Substitutions in a nanobody modelled against a DUF6950 family protein

The target was a DUF6950 family protein from Ancylobacter.

Target sequence: MLASYLRELARHPHVWGERDCILIVADWWRLNHGLDPAASWRGTYHDEEGCRARLAERGGLLRVVRSAMREAGARRTFEPILGDVGLARAGDVIVGAIALGGGRWIGKSPEGIARFRARHVIAWSLR

Starting nanobody, numbered sequentially along the chain: QVQLQESGGGLVQAGGSLRLSCAASGSISSFHLLGWYRQAPGKLRELVAAINSGGRTNYADSVKGRFTISRDNAKNTVYLQMNSLKAEDTAVYYCNAFGPFGPPPGDYWGQGTQVTVSS

All structures and binding effects were computed rather than measured, and may be mistaken.

The first mutant combined A50M in the binder's CDR2 with F98A, F101K and P105S in CDR3. F98 had packed against target R30 and L31, and F101 against target Y5, E8, L9 and H12, while A50 and P105 only grazed the target. With these substitutions in place, the binder was predicted to bind far worse, and the starting design was retained. No reliable pose emerged. Losing two aromatic rings was a plausible cause, although no substitution was isolated.

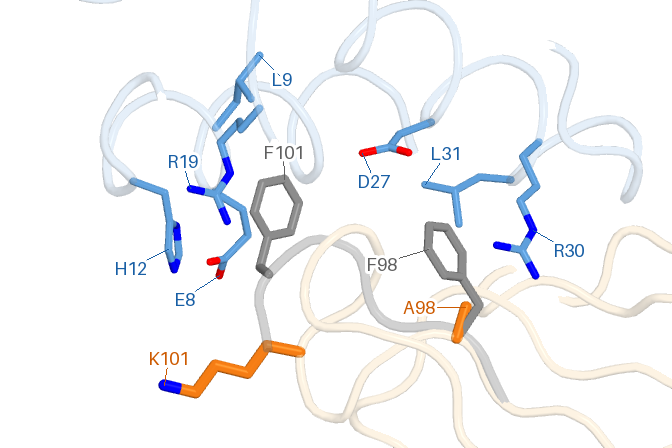
F101K and F98A laid onto the earlier pose near target E8, H12, R30 and L31, with old side chains gray, new ones orange and target residues blue. Dashes in these pictures mark polar contacts in a single prediction; the text goes by what most predictions agree on, which may be fewer bonds.

The second mutant carried H32Y, A50G, N52D and P105A. Binder H32, in CDR1, had rested on target L31, while N52, in CDR2, had touched target M1 and hydrogen-bonded to the L31 backbone. The set was expected to weaken the complex greatly and was dropped. The binder could not be placed with confidence. Aspartate lacks asparagine's hydrogen-bond donor, which may have contributed.

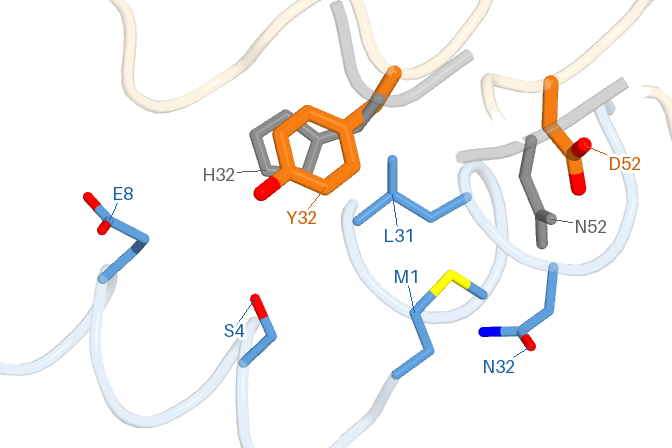
H32Y and N52D near target M1, L31 and N32.

The third mutant joined N52T and G54L in CDR2 to F101N and P105D in CDR3. Besides the N52 and F101 contacts, this involved glancing ones from G54 to target M1 and P105 to target R19. The combination was predicted to be strongly affinity-reducing and was discarded. In a shifted pose, binder T52 and L54 had no steady partners, N101 touched only target E8, and D105 hydrogen-bonded to target H12. New bonds from binder Y37 to target R30 and D36 apparently could not offset the losses.

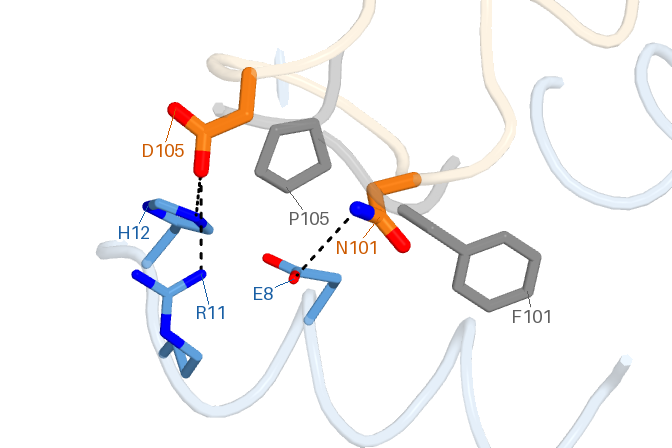
F101N and P105D near target E8, R11 and H12, with the old binder laid onto the new pose.

The fourth mutant, F101L, changed only the CDR3 ring lying against target Y5, E8, L9 and H12. In this binder, it sharply reduced predicted binding and was not kept. Leucine still reached the first three residues and preserved a backbone hydrogen bond to H12, but no longer packed against it, and binder P100 lost its backbone bond to target R19. Hydrophobicity alone thus seemed insufficient at a site suited to a broad, flat ring.

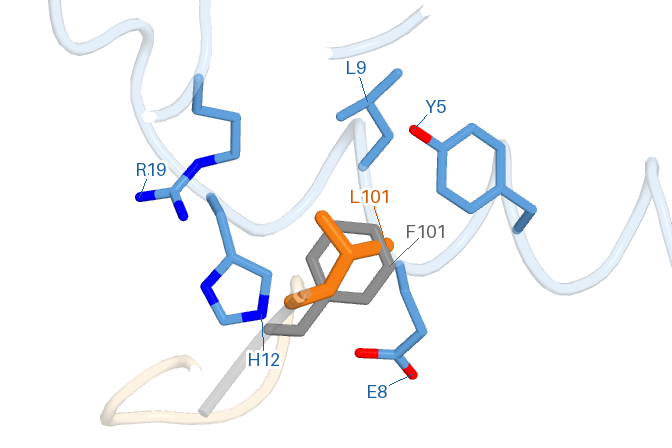
F101L near target Y5, E8, L9, H12 and R19.

The fifth mutant altered CDR3 with F98S, P100F, F101V and D107E. Alongside the two phenylalanines, P100 had lain against target D27 and L31, and D107 had formed a salt bridge with target R30. This variant was modelled as a far weaker binder than the best design so far and was set aside. No dependable pose was found, perhaps because much of the loop's packing surface had changed at once.

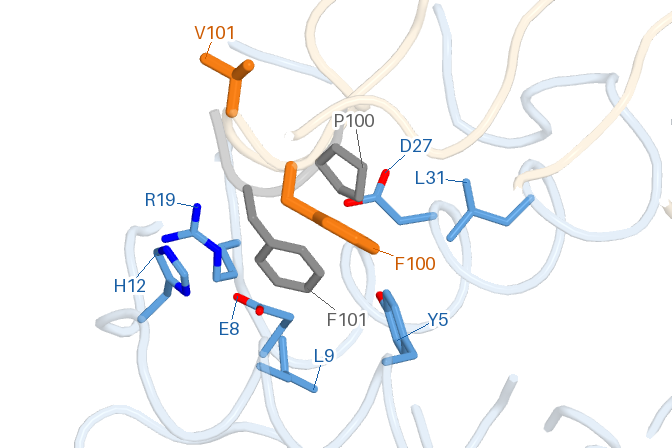
P100F and F101V laid onto the earlier pose near target Y5, H12, D27 and L31.

The sixth mutant, N52M, replaced the CDR2 amide that touched target M1 and bonded to the target L31 backbone. With methionine in place, predicted binding was worse, so asparagine stayed. M52 traded both contacts for packing against target N32, while binder L33 lost contact with target L31 and binder R56 stopped packing on N32. A longer side chain unable to donate the hydrogen bond probably unsettled its neighbours.

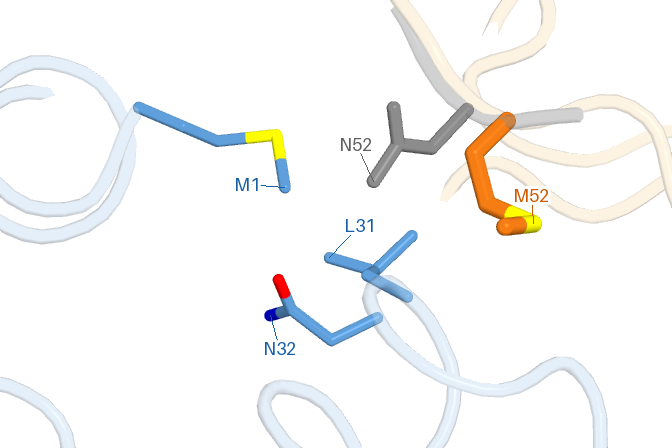
N52M near target M1, L31 and N32.

The seventh mutant, H32L, changed the CDR1 histidine resting on target L31. It was expected to strengthen the complex and became the best design so far. Leucine kept the same partner, while binder Y37 gained a hydrogen bond to the target G34 backbone and binder P100 lost its packing on target D27. A nonpolar side chain likely matched the target's leucine better than a polar imidazole did.

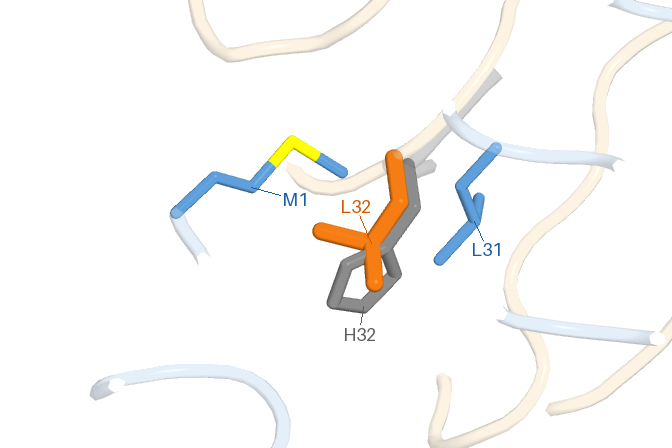
H32L near target M1 and L31.

The eighth mutant added L32F, L33A, P100Q and D107I to the H32L design. Both CDR1 leucines had touched target L31, L33 and D107 had engaged target R30, and the P100 backbone had bonded to target R19. The set was computed to be strongly affinity-reducing and was rejected. It gave no trustworthy pose, possibly because R30 was deprived of both packing and a countercharge.

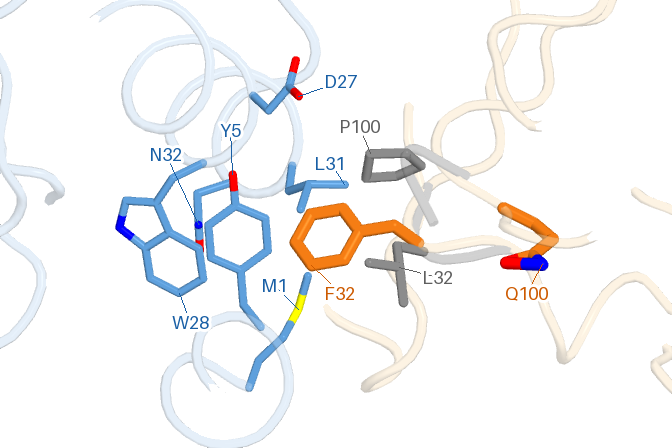
L32F and P100Q laid onto the earlier pose near target M1, D27 and L31.

The ninth mutant, F101R, put arginine where the CDR3 ring had met target Y5, E8, L9 and H12. In this binder, it greatly reduced predicted binding, and phenylalanine was retained. R101 made only a backbone hydrogen bond to target H12, and binder P100 lost its bond to target R19. Despite the nearby acidic E8, no salt bridge appeared, suggesting that the site rewarded ring packing over positive charge.

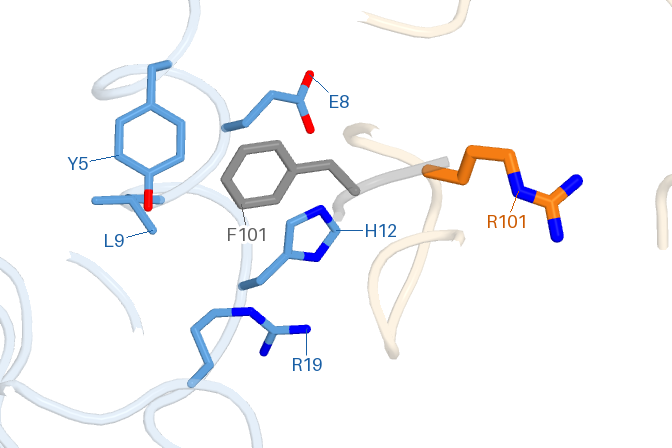
F101R near target Y5, E8, L9, H12 and R19.

The tenth mutant combined L32F, N52Q, S53R and N96S. L32 and N52 had engaged target L31, S53 in CDR2 had brushed target M1, and N96 in CDR3 had hydrogen-bonded to target R30. This variant was predicted to be a much weaker binder than the best design so far and was dropped. It docked differently, with binder F32 across target S4, Y5, E8 and L31, Q52 bonded to target S4, and R53 salt-bridged to target E8. Binder S96 had no lasting contact. The new interactions apparently did not compensate for leaving the earlier arrangement.

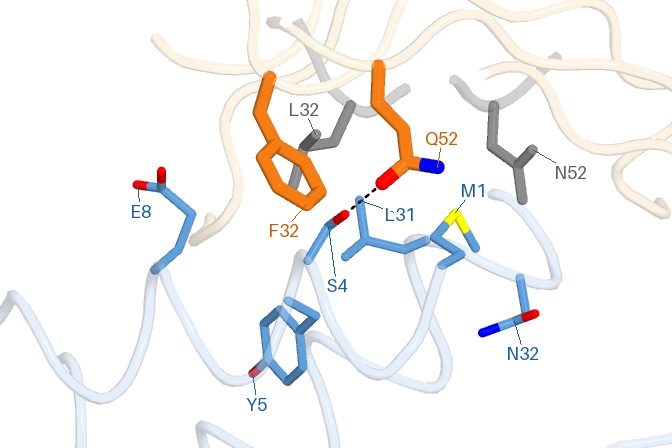
L32F and N52Q near target M1, S4, Y5, E8 and L31.

The eleventh mutant, N52I, placed a branched side chain at the CDR2 position that met target M1 and the L31 backbone. With isoleucine there, the binder was predicted to bind worse, and the change was not adopted. Like methionine, it packed on target N32 instead, and binder L33 again lost target L31. The agreement suggested that asparagine's contacts were worth more than added hydrophobic bulk.

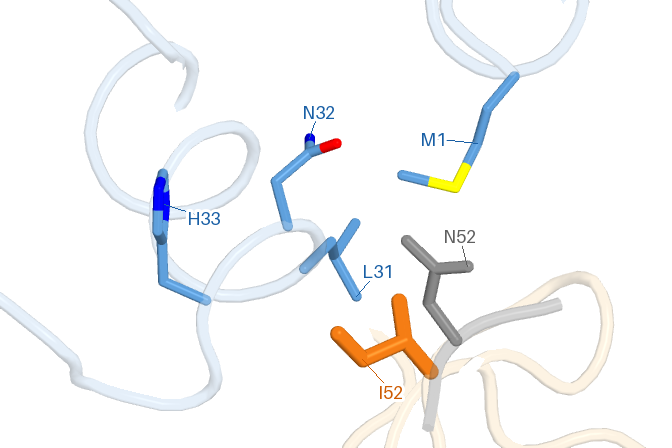
N52I near target M1, L31, N32 and H33.

The twelfth mutant carried R56I, N96H, F98L and D107Y. R56, in CDR2, had packed against target N32 and bonded to its backbone, while the three CDR3 residues had all contacted target R30. The substitutions were expected to weaken the complex severely and were discarded. The pose was uncertain, but replacing a hydrogen bond, a ring and a salt bridge around one arginine offered a likely explanation.

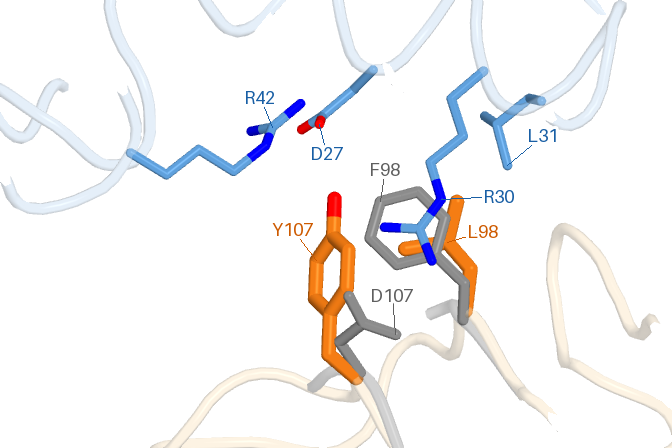
D107Y and F98L laid onto the earlier pose near target D27, R30, L31 and R42.

The thirteenth mutant comprised G54L, F98E, F101I and D107E. F98 had covered target D27, R30 and L31, F101 had occupied its patch around target Y5, and D107 had paired with R30. The combination was predicted to lower affinity greatly and was not kept. No convincing pose was obtained. Both rings were gone, and binder E98 may also have been repelled by target D27.

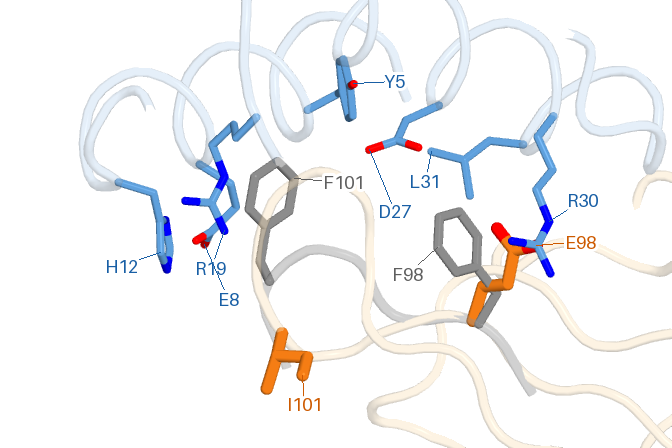
F101I and F98E laid onto the earlier pose near target Y5, H12, D27 and R30.

The fourteenth mutant brought together N52T, N58F, P100Q and F101Y. N58, in CDR2, had leaned on target H33, N52 and P100 had bonded to target L31 and R19 respectively, and F101 had held its usual patch. In this binder, the set greatly reduced modelled binding and was abandoned. With no secure pose and several simultaneous changes, it remained unclear whether tyrosine alone could replace F101.

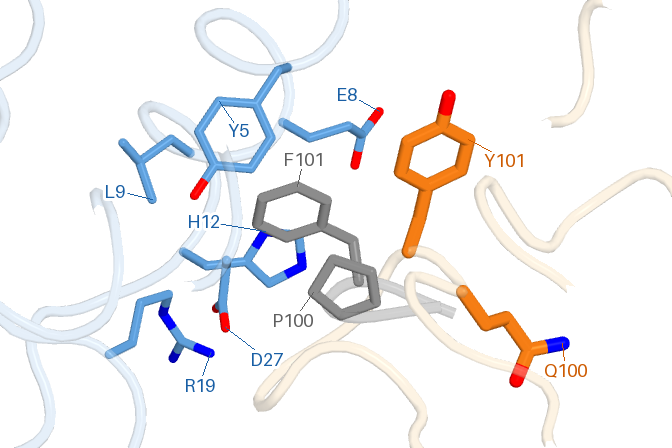
F101Y and P100Q near target Y5, E8, H12, R19 and D27.

The fifteenth mutant combined the reversion L32H with A50G, S53P and G54E in CDR2. L32 had packed against target L31, whereas A50 had only skimmed target G34, and S53 and G54 target M1. This variant was computed to be a far weaker binder than the best design so far, which stood. Binder P53 and E54 packed on target M1, E54 also bonding to its backbone, and binder F31 reached target S4 and E8. Binder H32, however, had no stable contact, and Y37 lost its bond to target G34. These contacts did not readily explain so large a decline.

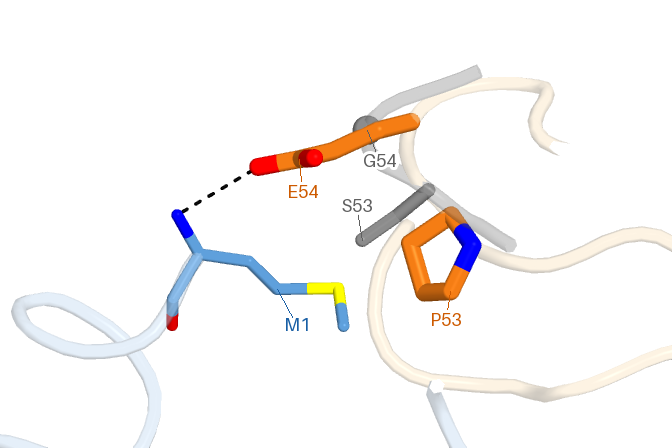
G54E and S53P near target M1.

The sixteenth mutant altered CDR3 with F98Y, G99N, G102F and P105G. F98 had packed against target D27, R30 and L31, while the other three had no consistent target contact. With these substitutions in place, the binder was predicted to bind better, and all four were adopted. Y98 remained against R30 and L31 and hydrogen-bonded to D27, while the other new residues still lacked steady partners. Binder P100 regained its packing on target D27, and Y37 lost its bond to target G34. Adding a hydroxyl while keeping the ring plausibly helped, but this could not be separated from effects on loop shape.

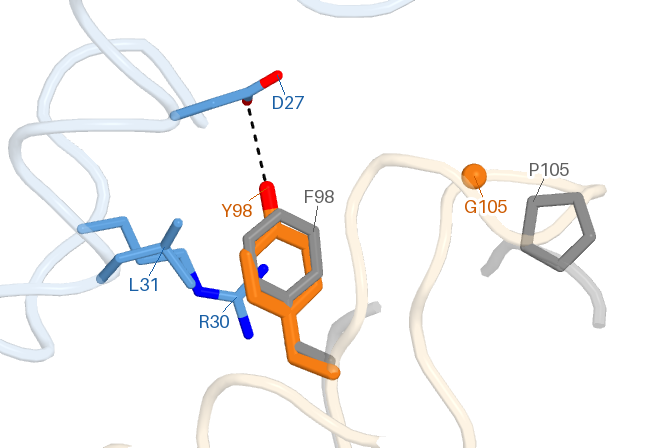
F98Y and P105G near target D27, R30 and L31.

The best design overall carried H32L, F98Y, G99N, G102F and P105G. It was predicted to bind far better than the starting nanobody, with a confidently modelled interface.

Final sequence: QVQLQESGGGLVQAGGSLRLSCAASGSISSFLLLGWYRQAPGKLRELVAAINSGGRTNYADSVKGRFTISRDNAKNTVYLQMNSLKAEDTAVYYCNAYNPFFPPGGDYWGQGTQVTVSS

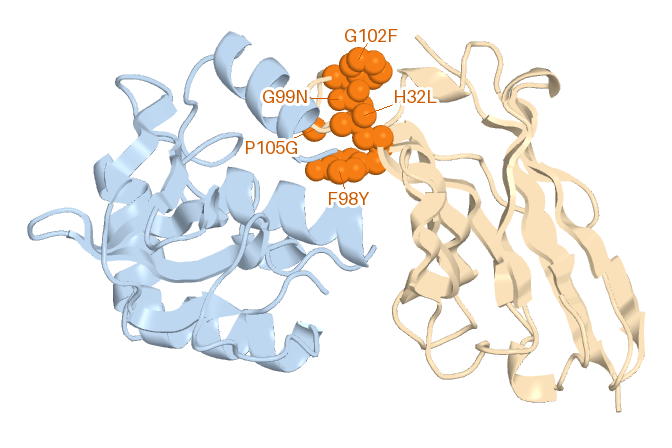
The final complex, with the target pale blue, the binder pale orange and side chains differing from the start as orange spheres.

The predictions favored a binder that covered target L31 with nonpolar surface, using L32, L33, P100 and the ring at position 98, and met target R30 with a hydrogen bond from N96 and a salt bridge from D107. Tyrosine at 98 also bonded to target D27, though it was tested only in combination. Single substitutions gave the clearest preferences: leucine over histidine at binder position 32, asparagine over methionine or isoleucine at 52, and phenylalanine far above leucine or arginine at 101, facing target Y5, E8, L9 and H12. Binder R56, N58 and framework L47 completed the interface along target residues 32 to 35, the first two offering hydrogen bonds and the last nonpolar packing. The predictions argued against removing the ring at 101, making position 52 hydrophobic, or replacing several established contact residues at once.